# Side-chain swaps in a minibinder against a Prochlorococcus DUF2555 protein

The target was a DUF2555 domain-containing protein from Prochlorococcus: MKFISENQISAELVNSFDEEMTIELAKRLEEDNYNTPFDGLKDWHLLRALAINRPELTTNYIHLLDQEPFDEN

The starting design was a helical minibinder of 94 residues: QRARRRSAEARRINALIKNFARKFFLLLLRARRRTGDPEFLEELEIRTEYFASVLLKVDSEEELKREIAIFDRALFEFFKENGLEEIYRRFKRQ

Modelled complex:
Amino acid sequence: MKFISENQISAELVNSFDEEMTIELAKRLEEDNYNTPFDGLKDWHLLRALAINRPELTTNYIHLLDQEPFDEN
Amino acid sequence: QRARRRSAEARRINALIKNFARKFFLLLLRARRRTGDPEFLEELEIRTEYFASVLLKVDSEEELKREIAIFDRALFEFFKENGLEEIYRRFKRQ
Repeated sequence: MKFISENQISAELVNSFDEEMTIELAKRLEEDNYNTPFDGLKDWHLLRALAINRPELTTNYIHLLDQEPFDEN
Repeated sequence: QRARRRSAEARRINALIKNFARKFFLLLLRARRRTGDPEFLEELEIRTEYFASVLLKVDSEEELKREIAIFDRALFEFFKENGLEEIYRRFKRQ
């Protein structure tokens, strides 16, 4: 599994999201039917990037991120 | 009952791995922002790929914590040798 190369989230991807795509993303994370604990990593980081850069889309899904820090300090 | 207990422990192990991976990915992003050294980034990728394979094979919470501790020590020295000690210490404090 390649953490750096396979799990990067581009600005273009974040800017392409709409409400329906965000609902589907959140549903995947909520159901947690991934084959390994690593297979949902990109989805989680995408939701996190949306919460930072497109907060209007993620208002109802912040609880899916509550275990992780937003702070870089 | 036994199947339920084993399933509950497996779920707990998977949750711990998930939480570690999420925090660890933030460390990788910080490292990539701080260095353009392709040899460092390639070696870091190799180390994390190996560690991920180890984590998928653990079968107890105690073994998981031991493997994380071993990786943590080795990775700290690797970051330190490459001038990135400070970002690793920040990751540890999360």

The site combined the target's N-terminal loop, from Met1 to Asn7, a loop carrying Asp32 and Pro37, and a helical surface presenting Phe38, Leu41, Trp44, His45 and Arg48. The binder's first helix lay across this surface and reached another target loop at Glu68, while its second helix met the target's N-terminus, Pro37 and Phe38.

Every structure and change in binding described here was computed, not measured. Each trial began from the best design so far, which I call the parent.

## Trial 1: Glu45 to Asp

Glu45, on the binder's second helix, lay against target Lys2 and Ile4 and hydrogen-bonded to Ser5 and the Ile4 backbone. My read on shortening it to Asp was a probable loss in predicted affinity, so the parent stayed.

The variant could not be placed reliably on the target. Asp keeps the charge but is a methylene shorter, which suggests that reach mattered here.

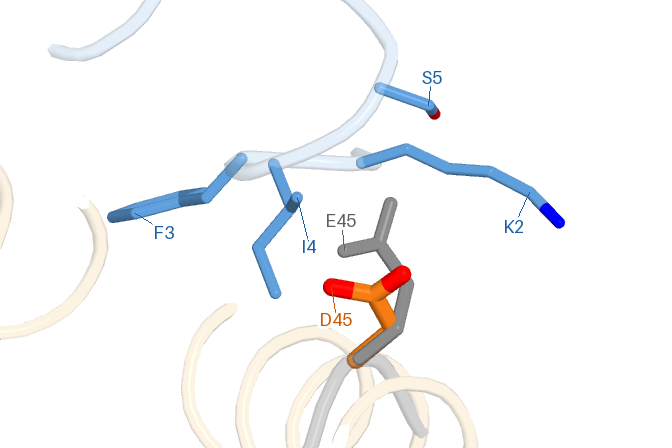
Glu45 to Asp, overlaid on the parent's pose near target Lys2, Phe3, Ile4 and Ser5, with the old side chain gray, the new one orange and target residues blue. Dashes in these pictures mark polar contacts in a single prediction; the text follows the consensus of the predictions, so the two can differ.

## Trial 2: Asn14 to Phe, Lys23 to Arg, Phe25 to Gln

On the first helix, Asn14 touched target Pro37, Lys23 touched target Glu68, and Phe25 sat among target Phe3, Asn7, Leu41 and His45. With Phe, Arg and Gln in their places, the modelled interaction lost a great deal of strength against the parent.

No dependable complex emerged. I suspected the exchange of a well-packed ring for a polar amide at position 25, but the swaps were not separated.

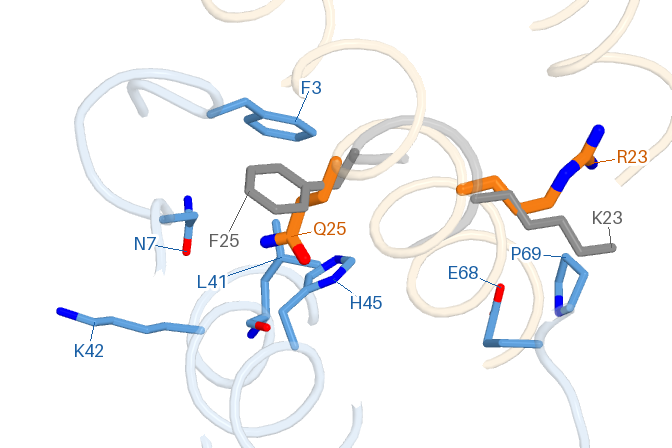
Phe25 to Gln and Lys23 to Arg, overlaid on the parent's pose near target Phe3, Leu41, His45 and Glu68.

## Trial 3: Phe24 to Val, Glu45 to Gln, Ala52 to Val

Phe24 had no steady partner, Glu45 held the target's N-terminal loop, and Ala52 rested on target Phe38. This set of swaps was predicted to underperform the parent by a wide margin.

The binding geometry was left uncertain. Removing the charge at 45 or crowding target Phe38 with a branched side chain at 52 could each have hurt, as could losing the ring at 24.

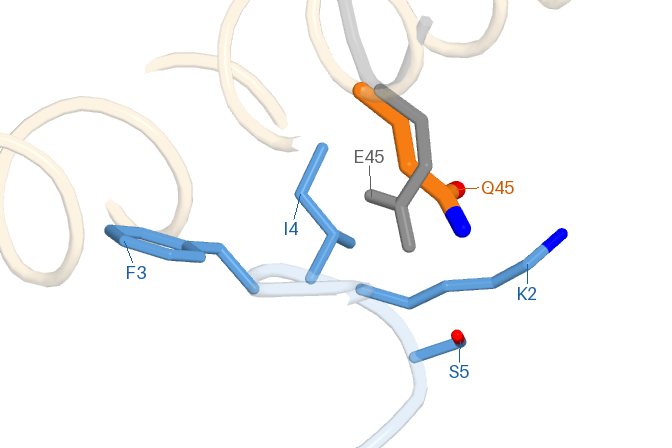
Glu45 to Gln, overlaid on the parent's pose beside target Lys2 through Ser5.

## Trial 4: Asn19 to His, Arg30 to Leu, Glu49 to Asp

Asn19 only grazed target Glu68, Arg30 brushed target Asp71 and Asn73, and Glu49 leaned on target Met1. With His, Leu and Asp, the design ranked above the parent in predicted binding, and all three swaps were carried forward.

His19 hydrogen-bonded to target Glu68, while Leu30 made no lasting contact. Asp49 lay against target Lys2 and hydrogen-bonded to the backbone of Phe3, Ile4 and Ser5, as well as the Ser5 side chain. A short carboxylate is well suited to gathering a loop's backbone amides. That seemed the likeliest source of the gain, although the other swaps may have shared in it.

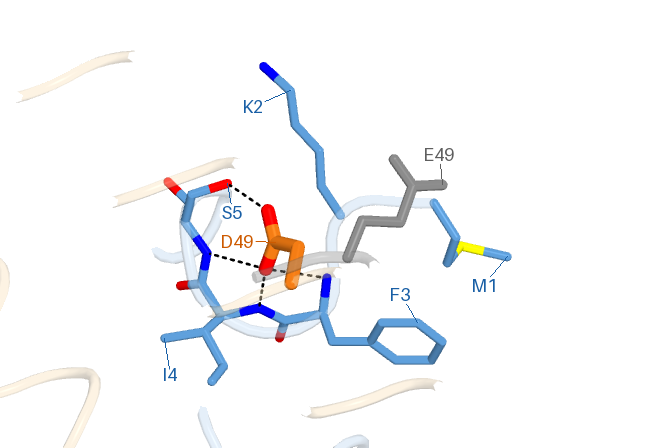
Glu49 to Asp beside target Met1 through Ser5.

## Trial 5: Asn14 to Met

In the new parent, Asn14 made only glancing contact with target Pro37. I read the prediction for Met as a large loss in affinity, and the swap was dropped.

There was no trustworthy bound arrangement to explain why. A longer, flexible hydrophobic side chain was apparently not enough at this position.

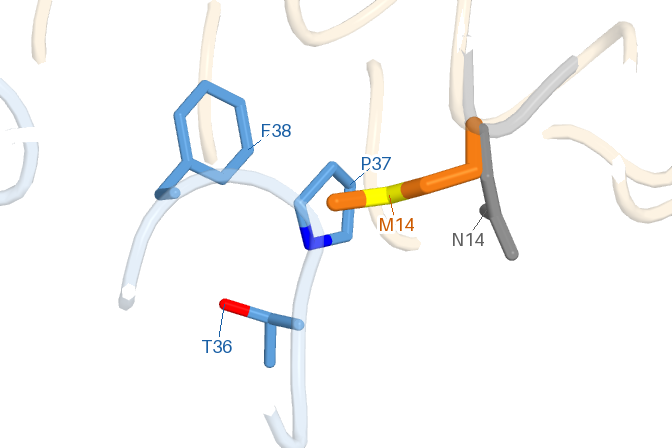
Asn14 to Met, overlaid on the parent's pose near target Thr36, Pro37 and Phe38.

## Trial 6: Leu27 to Phe

Leu27, on the first helix, had no consistent contact with the target. With Phe there, the computed interaction kept about the strength of the parent, which was retained.

The ring found no steady partner either, although contacts shuffled along the target's N-terminal loop. Position 27 probably lay outside the working interface.

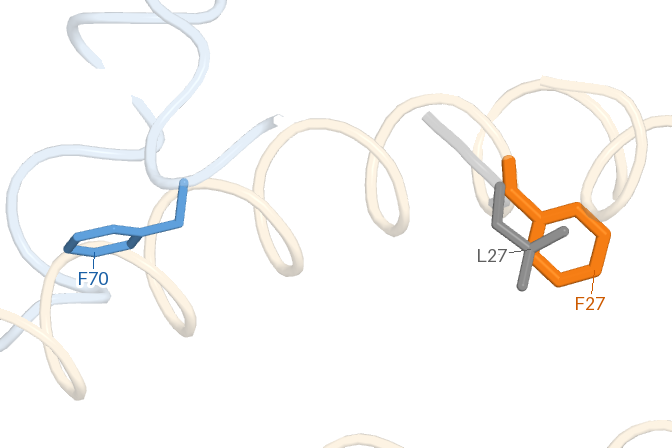
Leu27 to Phe, shown with target Phe70.

## Trial 7: Ala3 to Tyr, Phe25 to Gln, Arg32 to Glu

Ala3 had no regular partner, binder Arg32 just reached target Ser5, and Phe25 nestled among target Ile4, Asn7, Leu41 and His45. In predicted binding, the triple swap fell far short of the parent.

It gave no convincing placement. Gln25 had now appeared in two poor variants with different companions, which pointed toward the missing ring without proving the case.

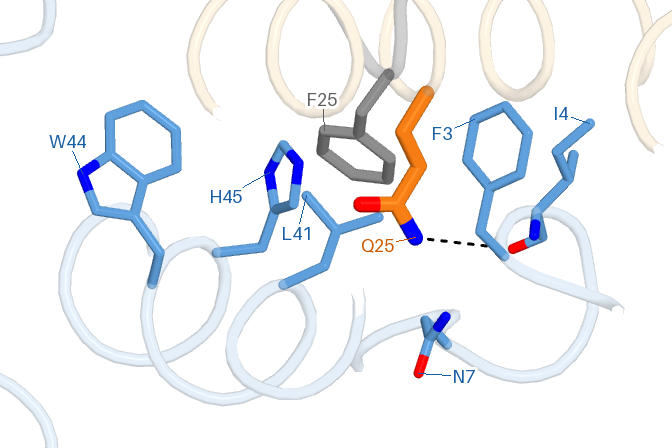
Phe25 to Gln among target Ile4, Asn7, Leu41 and His45.

## Trial 8: Phe25 to His, Phe91 to Leu

Phe25 occupied that same patch, while Phe91, on the fourth helix, made no sustained target contact. With His and Leu, the design was expected to rank far below the parent as a binder.

Its position on the target was unresolved. His is aromatic but smaller and more polar than Phe, so a ring alone may not satisfy this patch. Leu91 could also have disturbed the binder's own packing.

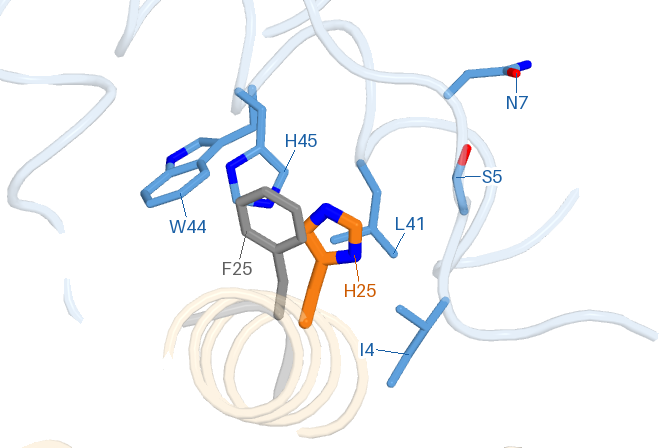
Phe25 to His among target Ile4, Asn7, Leu41 and His45.

## Trial 9: Asn14 to Trp

Asn14 still only skimmed target Pro37. My read on Trp was a probable gain in predicted affinity, and this variant became the parent.

Trp14 spread across target Asp32, Tyr34, Asn35, Thr36 and Pro37 and hydrogen-bonded to Asp32, though a few contacts with the target's N-terminal loop slipped. An indole offers a broad, rigid face together with an NH donor. Met has neither, which may be why the two hydrophobic swaps fared so differently.

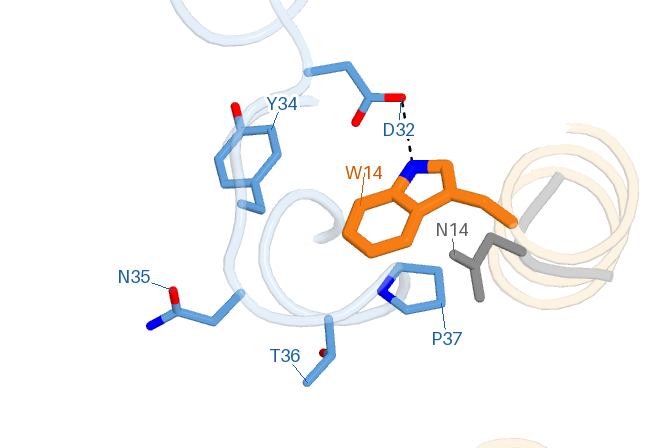
Asn14 to Trp beside target Asp32 and Tyr34 through Pro37.

## Trial 10: Ala21 to Trp, Phe25 to Val, Asp49 to Ile

Ala21 touched target Phe3 and Phe38, Phe25 touched target Ile4, Leu41 and His45, and Asp49, in this parent's model, rested on target Met1. The variant's modelled interaction lost strength against the parent.

Trp21 added target Leu41 to its neighbours, Val25 met target Phe3, Leu41 and His45, and Ile49 had no stable contact. The indole may have partly filled the space left by Phe25, while Ile could offer the loop no side-chain hydrogen bonds. I could not assign the loss to one swap.

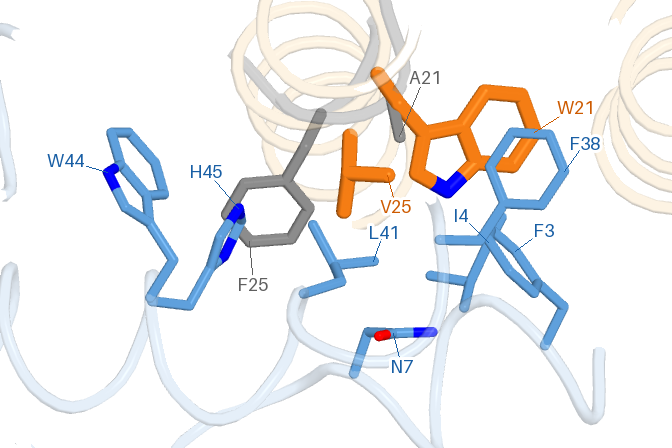
Phe25 to Val and Ala21 to Trp among target Phe3, Phe38, Leu41 and His45.

## Trial 11: Glu45 to His

Binder Glu45 now hydrogen-bonded to the backbone of target Ser5. The swap to His was computed to underperform the parent badly.

No reliable complex was obtained. Taken with the Asp result, this suggested that the loop needed both the length and the carboxylate of Glu, a view the Gln-containing variant also fitted.

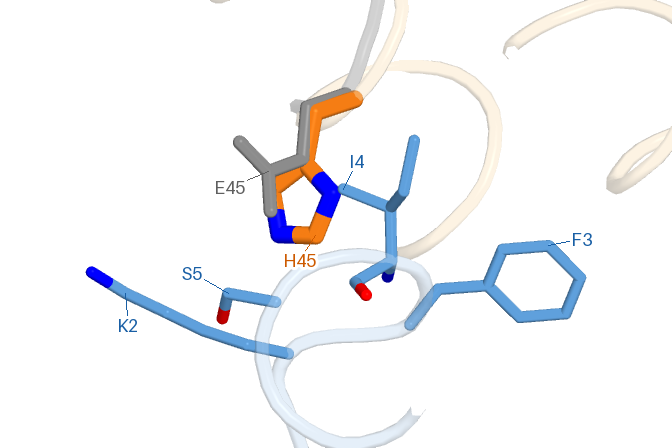
Glu45 to His, overlaid on the parent's pose beside target Lys2 through Ser5.

## Trial 12: Arg22 to Ile

Arg22, on the first helix, lay against target Trp44. With Ile, the design ranked far below the parent in predicted binding.

The model did not settle on a clear binding mode. Arg can lay its long chain and flat, charged tip along an indole, and I inferred that short, branched Ile could not reproduce that contact.

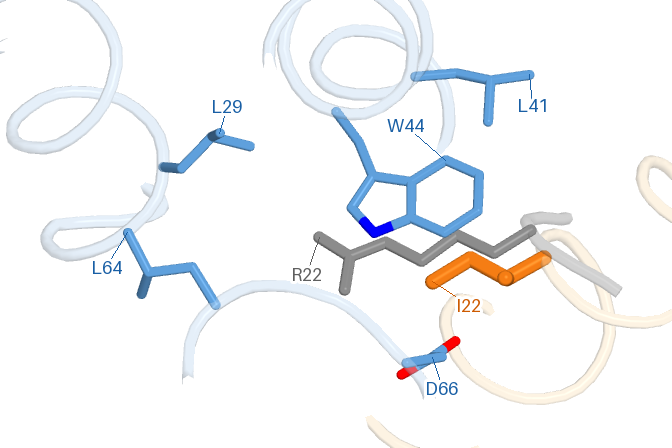
Arg22 to Ile, overlaid on the parent's pose near target Leu29, Leu41, Trp44 and Leu64.

## Trial 13: Arg33 to His, Thr48 to Phe

Arg33 had no persistent target contact, and Thr48, on the second helix, touched target Phe3. I read this pair as a large predicted loss in affinity, and neither swap was kept.

The variant had no well-defined place on the target. A rigid ring at 48 may have crowded the target's N-terminal loop, though an effect of His33 could not be excluded.

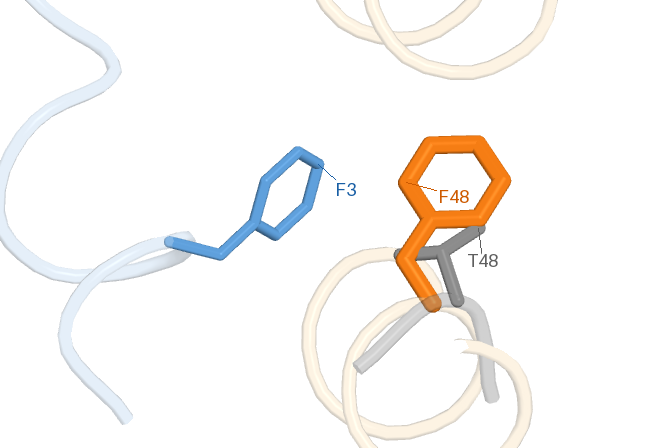
Thr48 to Phe beside target Phe3.

## Trial 14: Lys18 to Arg, Thr48 to Leu

Lys18, on the first helix, formed a salt bridge with target Asp32, and Thr48 still touched target Phe3. With Arg and Leu, the predicted interaction gained strength over the parent, and both swaps were carried forward.

Arg18 kept the salt bridge and Leu48 settled against target Ile4. Elsewhere, binder Arg22 gained a hydrogen bond to target Gln67, and binder Asp49 regained one to the target's Ile4 backbone. Leu may fit where Phe was too bulky, and a guanidinium may engage a carboxylate more fully, but neither swap was tested alone.

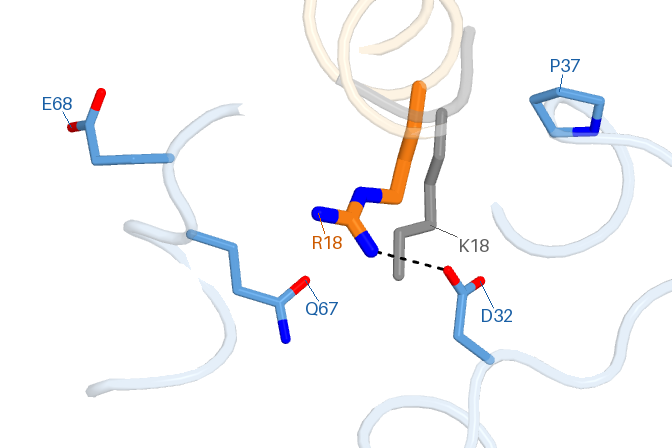
Lys18 to Arg with target Asp32, Pro37, Gln67 and Glu68.

## Trial 15: Gln1 to Ser

Gln1, at the binder's N-terminal tip, had no steady hold on the target. The Ser variant roughly matched the parent in computed binding and was not adopted.

Ser1 likewise found no partner, as one would expect so far from the interface.

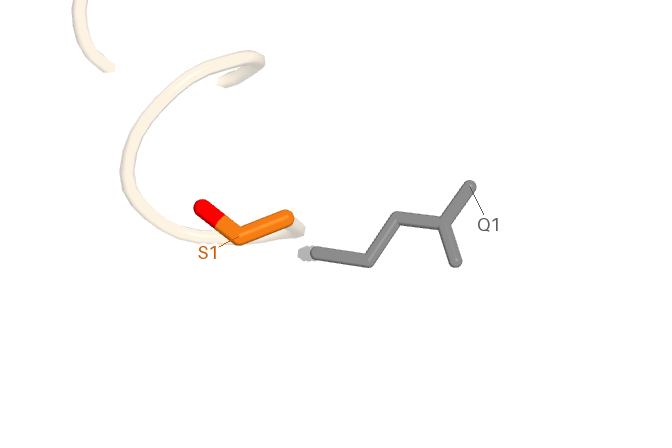
Gln1 to Ser, with no target residue close enough to draw.

## Trial 16: Ile17 to Leu, Phe25 to Leu, Leu26 to His

Along the first helix, Ile17 covered target Pro37 and Phe38, Phe25 met target Ile4, Asn7, Leu41 and His45, and Leu26 lay on target Trp44 and Arg48. With these swaps, the design was predicted to rank far below the parent.

The binder shifted on the target. Leu17 lost target Phe38, His26 lost target Arg48, and Leu25 exchanged target Ile4 and Asn7 for Trp44. The bond from binder Arg22 to target Gln67 also disappeared. Several small changes in shape seemed to have added up to a poorer fit.

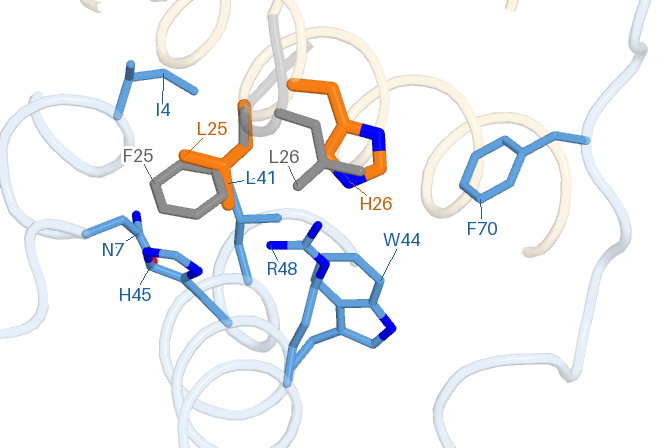
Phe25 to Leu and Leu26 to His among target Ile4, Leu41, Trp44, His45 and Arg48.

## The resulting design

The best design overall came from trial 14: QRARRRSAEARRIWALIRHFARKFFLLLLLARRRTGDPEFLEELEIRLDYFASVLLKVDSEEELKREIAIFDRALFEFFKENGLEEIYRRFKRQ

It carried Asn14 to Trp, Lys18 to Arg, Asn19 to His, Arg30 to Leu, Thr48 to Leu and Glu49 to Asp. Its predicted binding was far better than the starting design's, and its interface was modelled with confidence.

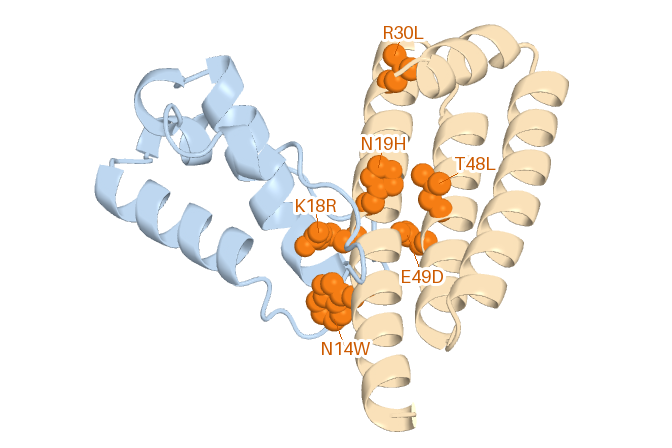
The whole final complex, with the target pale blue, the binder pale orange and side chains that differ from the start as orange spheres.

## What this target wants from a binder

On the binder's first helix, the predictions favored Trp at 14, covering the target loop from Asp32 to Pro37, and Arg at 22, against target Trp44 and Gln67. Single swaps supported both. The best design also paired Arg18 with target Asp32 and kept Phe25 between the target's N-terminal loop and its Leu41 and His45. Every variant lacking Phe25 fared worse, although each carried other swaps too.

On the second helix, the predictions favored carboxylates of particular lengths facing the target's N-terminal loop: Glu at 45 and, less certainly, Asp at 49, with a medium-sized aliphatic residue at 48. Binder Ile17, Ala21, Ala52, Leu55 and Leu56 formed a hydrophobic surround for target Phe38 that seemed worth preserving.

The predictions disfavored Met at 14, Ile at 22 and Asp or His at 45, and the combined swaps cautioned against smaller or polar residues at 25 and a bulky ring at 48. The swaps at 1 and 27, which made no steady target contact, offered no predicted benefit.